# Substitutions in a nanobody against a DUF1330 domain-containing protein

The target is a DUF1330 domain-containing protein: MSKGYWVVAYRSISDPAKSAAYVKLAVPVVEKAKGRFLTLGGQVVAHEAGVAERTVVIEFDSFELAVATHDSEDYQKALTVLGDGADRDFRIVEGAD

The starting nanobody, numbered sequentially along its chain, is: EVKLVESGGGLVQPGGSLRLSCAASGFDFDVYLMGWYRQTPGKQRDLVADIFTKTFIRYGDSVKGRFTISRDNTKNTVYLQMNSLKPEDTAVYYCAADSLVIPGLRYWGQGTQVTVSS

Predicted structure:
Amino acid sequence: MSKGYWVVAYRSISDPAKSAAYVKLAVPVVEKAKGRFLTLGGQVVAHEAGVAERTVVIEFDSFELAVATHDSEDYQKALTVLGDGADRDFRIVEGAD
Amino acid sequence: EVKLVESGGGLVQPGGSLRLSCAASGFDFDVYLMGWYRQTPGKQRDLVADIFTKTFIRYGDSVKGRFTISRDNTKNTVYLQMNSLKPEDTAVYYCAADSLVIPGLRYWGQGTQVTVSS
Repeated sequence: MSKGYWVVAYRSISDPAKSAAYVKLAVPVVEKAKGRFLTLGGQVVAHEAGVAERTVVIEFDSFELAVATHDSEDYQKALTVLGDGADRDFRIVEGAD
Repeated sequence: EVKLVESGGGLVQPGGSLRLSCAASGFDFDVYLMGWYRQTPGKQRDLVADIFTKTFIRYGDSVKGRFTISRDNTKNTVYLQMNSLKPEDTAVYYCAADSLVIPGLRYWGQGTQVTVSS
């Protein structure tokens, strides 16, 4: 079964307080789904249209689980708390394994 | 005011143990990646271990199996249990706090000396 990946590339964080509240709600959701942070707050080098901002990659046991975790009620509540506090390119992608 | 205060360093014989503590204040501890780095003179600070959650813990290769990082979010404190210490573990150990919310924001402690010698 192929893994699933959240690839969350931030473009900006305009409201750090909303972002912090979001993280506190989102992390338990990811952990309950057995998601694994492959990146978290490391260095970013950007090329072309890339933005050298925070980039989070999370691995899930399947693509279906990655999608379901995003669509879950608890994660959607976390997104409501985030609101317009960050601008992100959020992709869920199937692994090549 | 952000503070990271390291304690627990000292002189120990090879094979001994030390437990480092870093008490943090002035920021929302729960949303920070907490870590320990070490530095010998003339070299860059090297990652010893860092921790965000029970499922995000990293160790430098030279300390795996000997050191254990942990954190207590109710006390805003991160710990490093150092067992089976070797002379090459001698360094200044720094607590670090990396914001997961504010890009590029990192705080450092003042460091605590660990010396492993006979």

All structures and binding outcomes here are computed predictions, not measurements.

## Serine in place of Thr55, aspartate in place of Pro103

The nanobody's Thr55 grazes target Glu31 and Gly35, and its Pro103 grazes target Ile13 and Glu53. Is the target predicted to be bound less tightly after these substitutions?

No, tighter binding is predicted, and this mutant becomes the current lead. Ser55 rests against target Phe37, while Asp103 forms a salt bridge with target Arg54 despite the nearby negative charge of target Glu53. The binder's Ser99 also gains a backbone hydrogen bond to that arginine. Either substitution could be responsible.

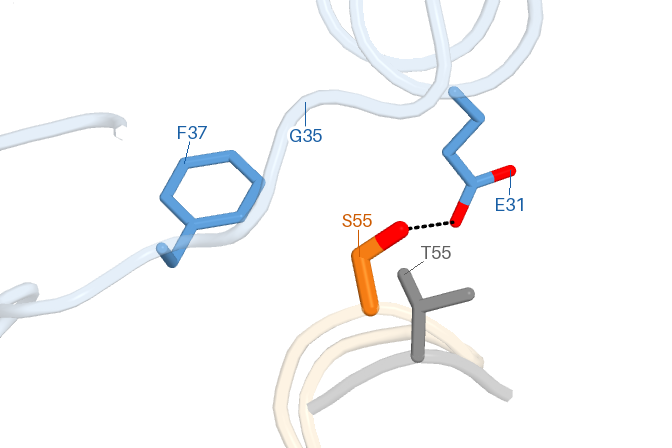
Serine (orange) in place of Thr55 (gray), with target Glu31, Gly35 and Phe37 (blue). Only one of the repeated predictions is pictured each time, with dashes for its possible hydrogen bonds; the text follows the consensus of the predictions, so the two can differ.

## Tyrosine in place of Asp28, valine in place of Phe56

Asp28 in CDR1 forms a salt bridge with target Lys24, and Phe56 in CDR2 lies against target Phe37 and Leu40. Are these substitutions tolerated without loss of modelled affinity?

No, predicted affinity falls sharply. The mutant cannot be placed reliably on the target, plausibly because a charge pair and an aromatic surface disappear together.

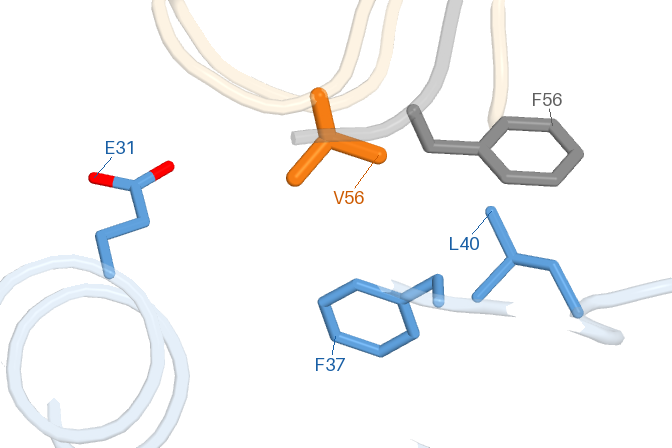
Valine in place of Phe56, with target Glu31, Phe37 and Leu40.

## Proline in place of Asp28, tryptophan in place of Phe56

The same contacts with target Lys24, Phe37 and Leu40 are involved. Judge this mutant: does predicted binding drop?

Yes, modelled binding drops. Trp56 additionally reaches target Thr39, but Pro28 makes no lasting contact and the binder's Val31 loses target Ala20. The larger ring may not repay the missing salt bridge.

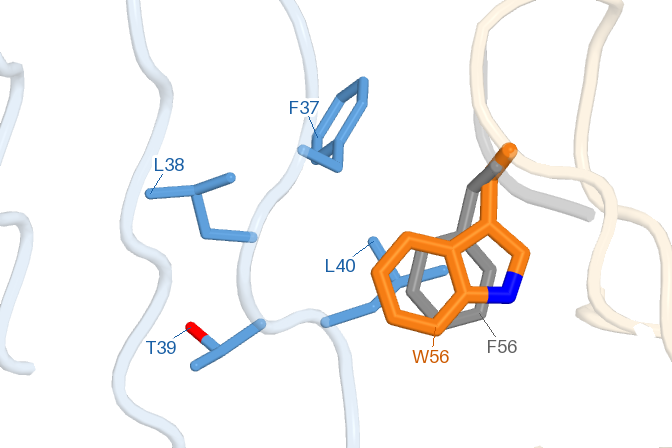
Tryptophan in place of Phe56, with target Phe37, Leu38, Thr39 and Leu40.

## Alanine in place of Ser55, glutamine in place of Asp98

Ser55 touches target Phe37, while Asp98 in CDR3 has no stable partner on the target. Would one expect this mutant to bind less well than the current lead?

No, better binding is expected, and both substitutions are kept. Ala55 adds a hydrogen bond between its backbone and that of target Phe37. Gln98, longer than aspartate and able to donate hydrogen bonds, engages the backbone of target Gly41. Both bonds may contribute.

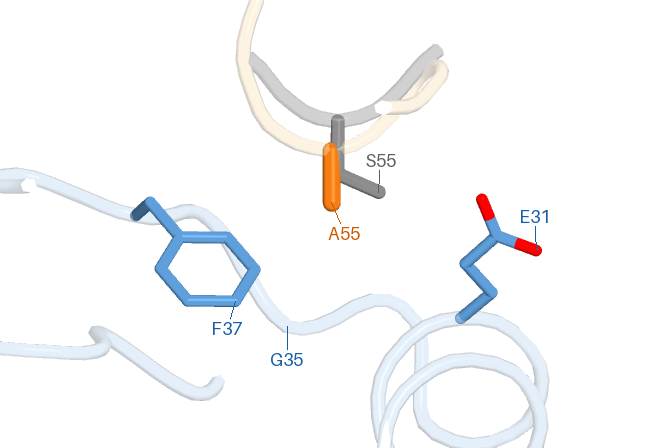
Alanine in place of Ser55, with target Glu31, Gly35 and Phe37.

## Histidine in place of Lys54, valine in place of Ala55

Lys54 makes a backbone hydrogen bond to target Glu31, beside Ala55's bond to target Phe37. Do these substitutions undermine what the current lead does well?

Yes, predicted binding weakens. His54 only brushes target Glu31, and Val55 leans on that glutamate instead of bonding to Phe37. Branched valine may be too bulky for the backbones to meet, though histidine could share the blame.

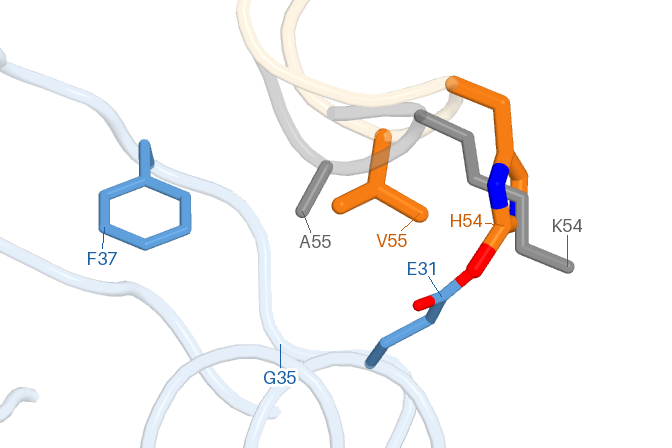
Valine in place of Ala55 and histidine in place of Lys54, with target Glu31, Gly35 and Phe37.

## Alanine in place of Gln98, tyrosine in place of Val101

Gln98 bonds to target Gly41, and Val101 sits against Ser19 and Ala20 on a target helix. Is the target expected to be held less tightly?

Yes, far less tightly in the prediction. Ala98 loses the bond, while Tyr101 touches the same two residues as valine. The lost bond probably matters, and the ring may fit the helix poorly.

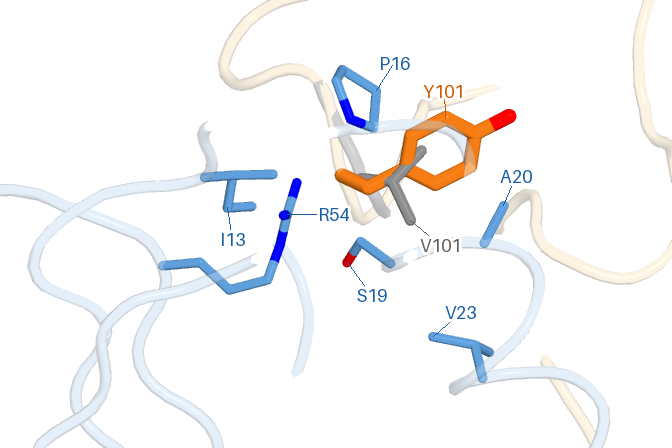
Tyrosine in place of Val101, with target Ile13, Pro16, Ser19, Ala20, Val23 and Arg54.

## Leucine in place of Asp30, histidine in place of Leu33

These CDR1 residues merely skim target Lys24 and Leu40, respectively. Can they be replaced without losing computed affinity?

No, much of the predicted affinity is lost. Leu30 settles against target Lys24, and His33 still skims Leu40. These contacts do not explain so large a loss.

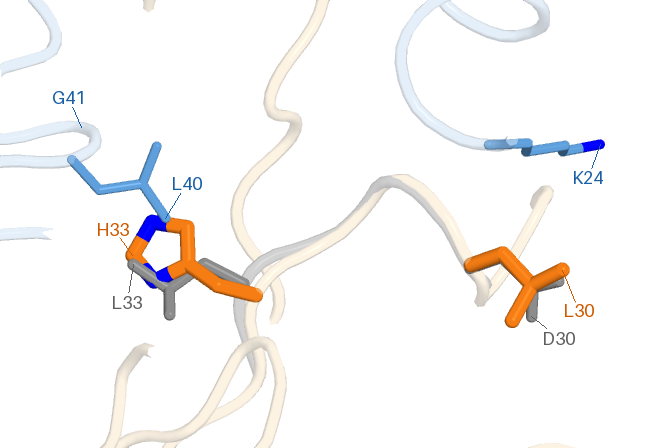
Leucine in place of Asp30 and histidine in place of Leu33, with target Lys24, Leu40 and Gly41.

## Leucine in place of Ala55, serine in place of Gln98

Ala55 and Gln98 bond to the target backbone at Phe37 and Gly41. Does predicted binding drop in this mutant?

Yes, computed binding drops. Leu55 touches target Val30, Glu31 and Phe37, yet both bonds vanish, as does the one from the binder's Thr53 to target Glu31. Extra packing seems a poor exchange for them.

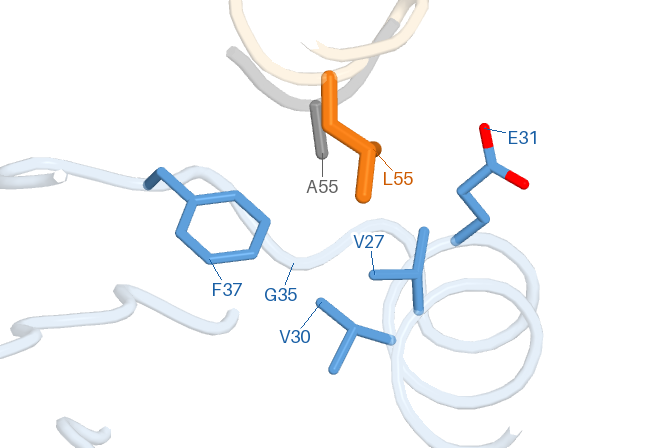
Leucine in place of Ala55, with target Val27, Val30, Glu31, Gly35 and Phe37.

## Leucine in place of Val31, valine in place of Ile102

Val31 nestles against target Ala20, Val23 and Lys24, and Ile102 against target Pro16. Would this mutant be expected to bind less well than the current lead?

Yes, weaker binding is predicted. Leu31 keeps the same partners, but the shorter Val102 leaves target Pro16, and neighbouring Val101 trades contact with target Ser19 for a backbone bond to Arg54. Looser CDR3 packing may be the cause.

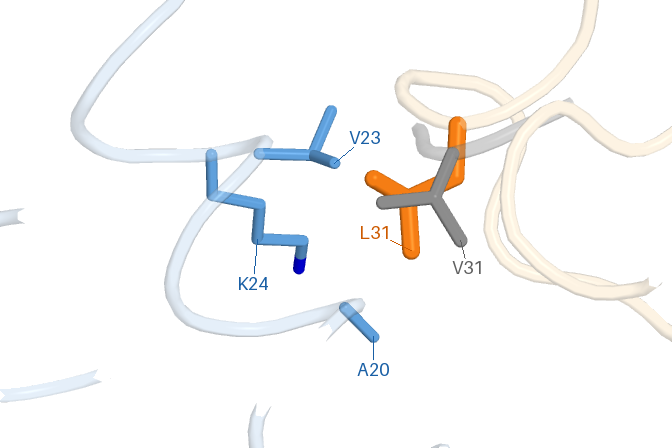
Leucine in place of Val31, with target Ala20, Val23 and Lys24.

## Isoleucine in place of Val31, glutamine in place of Val101

Together these valines cover target Ser19, Ala20, Val23 and Lys24. Does replacing them undermine the current lead?

Yes, predicted binding suffers badly. Ile31 retains valine's contacts, while Gln101 hydrogen-bonds to target Ser19 and touches Val23. Burying a polar amide may cost more than its bond returns, although its effect is not isolated.

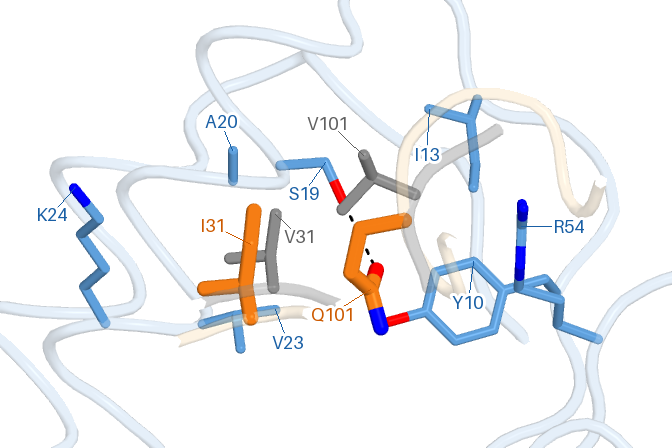
Glutamine in place of Val101 and isoleucine in place of Val31, with target Tyr10, Ile13, Ser19, Ala20, Val23, Lys24 and Arg54.

## Tyrosine in place of Lys54, aspartate in place of Gln98

Lys54 and Gln98 hydrogen-bond to target Glu31 and Gly41, respectively. Is this mutant expected to bind less tightly?

Yes, it is predicted to. Tyr54 touches target Glu31 without bonding, and Asp98 finds no steady partner. The two missing bonds offer a likely explanation.

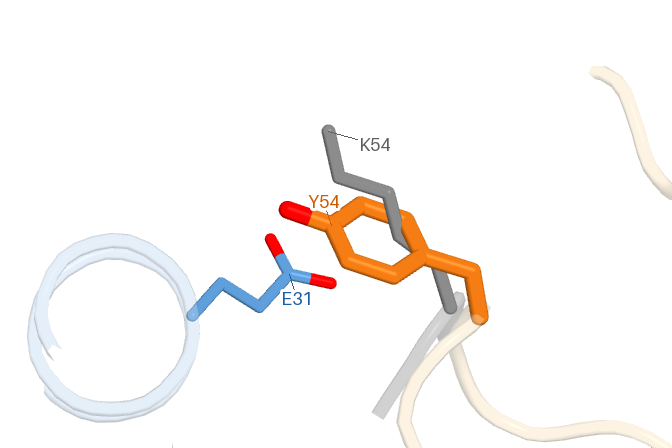
Tyrosine in place of Lys54, with target Glu31.

## Asparagine in place of Thr53

Thr53 in CDR2 contacts target Val27 and hydrogen-bonds to target Glu31. Is asparagine tolerated without loss of modelled affinity?

No, the predicted loss is large. Asn53 still bonds to the glutamate but leaves Val27, and the binder's Ala55 loses its backbone bond to target Phe37. Threonine probably supplies both nonpolar packing and a shape that positions the loop.

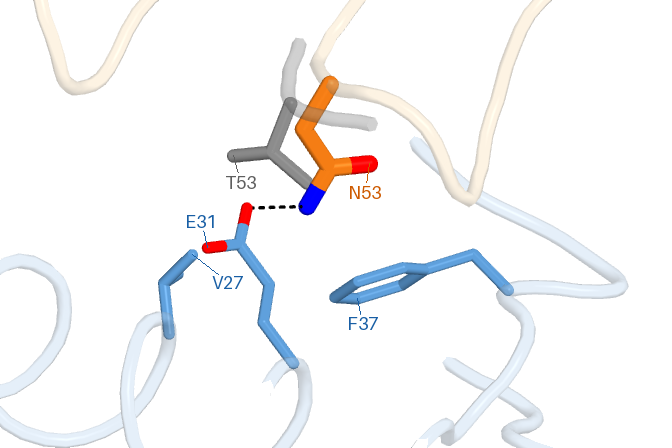
Asparagine in place of Thr53, with target Val27, Glu31 and Phe37.

## Tyrosine in place of Phe56

Phe56 lies against target Phe37 and Leu40. Judge this mutant: does computed binding drop?

No, predicted binding climbs, and the mutant becomes the current lead. Tyr56 keeps the same partners, so the contacts leave the benefit of its hydroxyl unexplained.

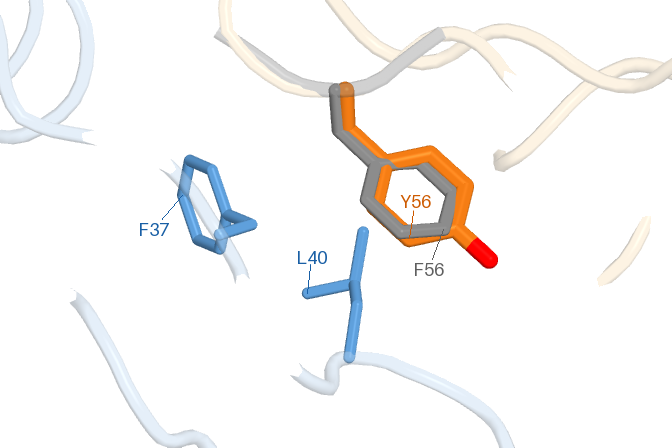
Tyrosine in place of Phe56, with target Phe37 and Leu40.

## Lysine in place of Thr53, tryptophan in place of Tyr56

Thr53 engages target Val27 and Glu31, while Tyr56 covers target Phe37 and Leu40. Would one expect poorer binding from this mutant?

Yes, much poorer binding is expected. Trp56 spreads onto target Leu38 and Thr39, but Lys53 makes no bond to target Glu31 despite its opposite charge. Target Phe37 also loses its contact with the binder's Phe52 and its backbone bond with Ala55, suggesting that CDR2 is displaced.

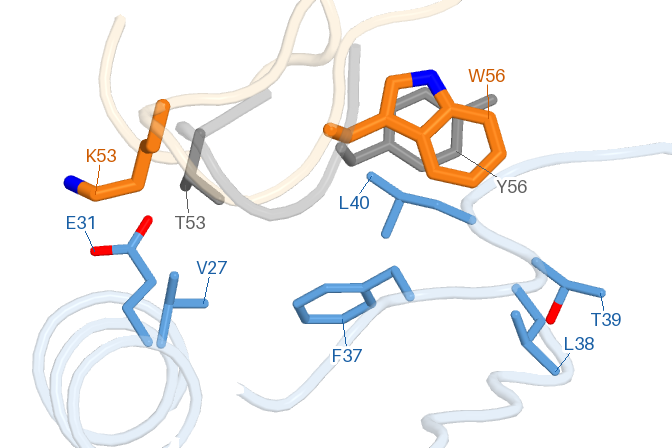
Tryptophan in place of Tyr56 and lysine in place of Thr53, with target Val27, Glu31, Phe37, Leu38, Thr39 and Leu40.

## Phenylalanine in place of Tyr56, leucine in place of Val101

Tyr56 meets target Phe37 and Leu40, and Val101 now meets target Pro16, Ser19 and Ala20. Do these substitutions undermine the current lead?

Yes, modelled binding is far weaker. Phe56 keeps both partners, but neither Leu101 nor Ile102 holds target Pro16. Undoing the tyrosine presumably costs something, and the longer leucine may unseat CDR3.

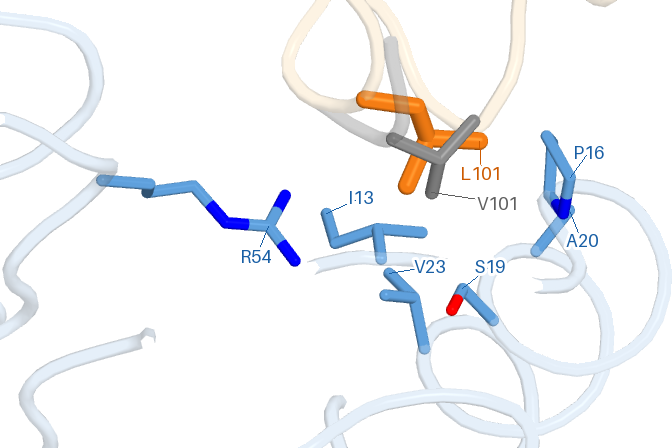
Leucine in place of Val101, with target Ile13, Pro16, Ser19, Ala20, Val23 and Arg54.

## Asparagine in place of Lys54, glutamate in place of Ser99

Lys54 and Ser99 make backbone hydrogen bonds to target Glu31 and Arg54, respectively. Is the target expected to be bound less tightly?

Yes, much less tightly, by prediction. Asn54 preserves its bond, whereas Glu99 loses steady contact rather than pairing with the arginine. That points to position 99, though removing lysine's charge near target Glu31 may also matter.

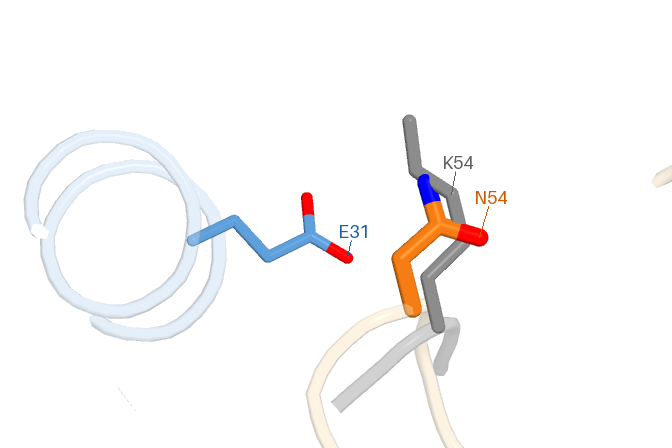
Asparagine in place of Lys54, with target Glu31.

## Aspartate in place of Leu100, tyrosine in place of Asp103

Leu100 touches target Leu40 and makes a backbone bond to target Arg54. Asp103, now without its salt bridge, sits near target Glu53. Does predicted affinity survive these substitutions intact?

No, computed affinity falls steeply, even though Asp100 adds a salt bridge to target Arg54 and Tyr103 bonds to the backbone of target Val44. Holding a charge against the target's nonpolar Leu40 may outweigh those gains.

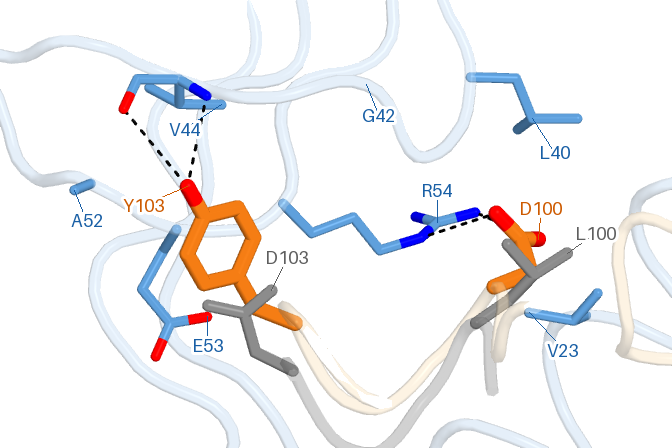
Tyrosine in place of Asp103 and aspartate in place of Leu100, with target Val23, Leu40, Gly42, Val44, Ala52, Glu53 and Arg54.

## Tyrosine in place of Phe52

Phe52 in CDR2 sits among target Val23, Val27, Phe37 and Leu40. Does modelled binding drop with tyrosine here?

Yes, predicted binding drops greatly. Tyr52 retains only target Val27 and Leu40. This hydrophobic patch probably accommodates a hydroxyl poorly.

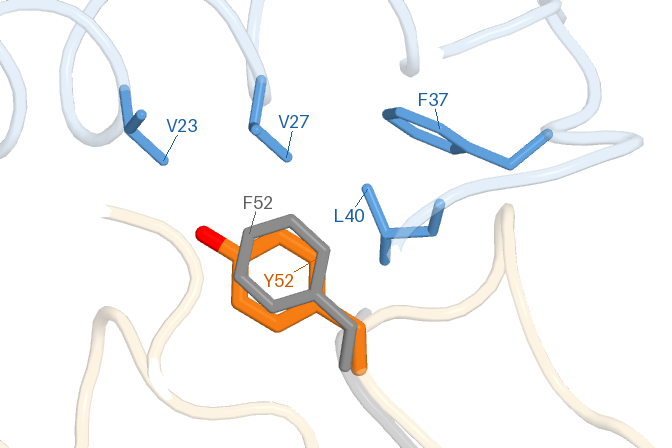
Tyrosine in place of Phe52, with target Val23, Val27, Phe37 and Leu40.

## What the predictions favor

The best design differs from the start by carrying Ala55, Tyr56, Gln98 and Asp103. Its interface is confidently modelled, and it is predicted to bind far better than the starting nanobody.

Its sequence is: EVKLVESGGGLVQPGGSLRLSCAASGFDFDVYLMGWYRQTPGKQRDLVADIFTKAYIRYGDSVKGRFTISRDNTKNTVYLQMNSLKPEDTAVYYCAAQSLVIDGLRYWGQGTQVTVSS

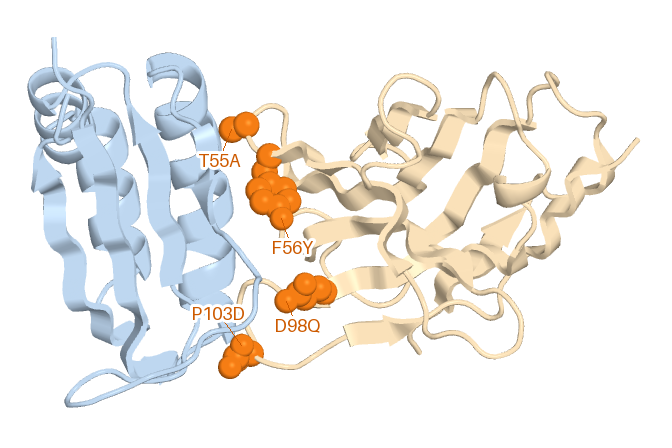
The final complex, with the target pale blue, the binder pale orange and side chains that differ from the start as orange spheres.

The predictions favor a hydrophobic centre, with the binder's Phe52 and Leu100 around target Leu40 and an aromatic residue, preferably tyrosine, at 56. In CDR2 they favor threonine at 53 and a small alanine at 55, which appear to permit backbone bonding to target Phe37, alongside Lys54's backbone bond to target Glu31.

Along the target helix, they favor compact valines at binder positions 31 and 101, isoleucine at 102, and Asp28 opposite target Lys24. CDR3 does best with Gln98 reaching target Gly41, and with Ser99 and Leu100 making backbone bonds to target Arg54.

They disfavor polar groups at binder positions 52 and 100 and larger side chains at 53, 55, 99 and 101, although only 52 and 53 among these are tested alone. Added contacts generally fail to make up for disturbing the existing fit.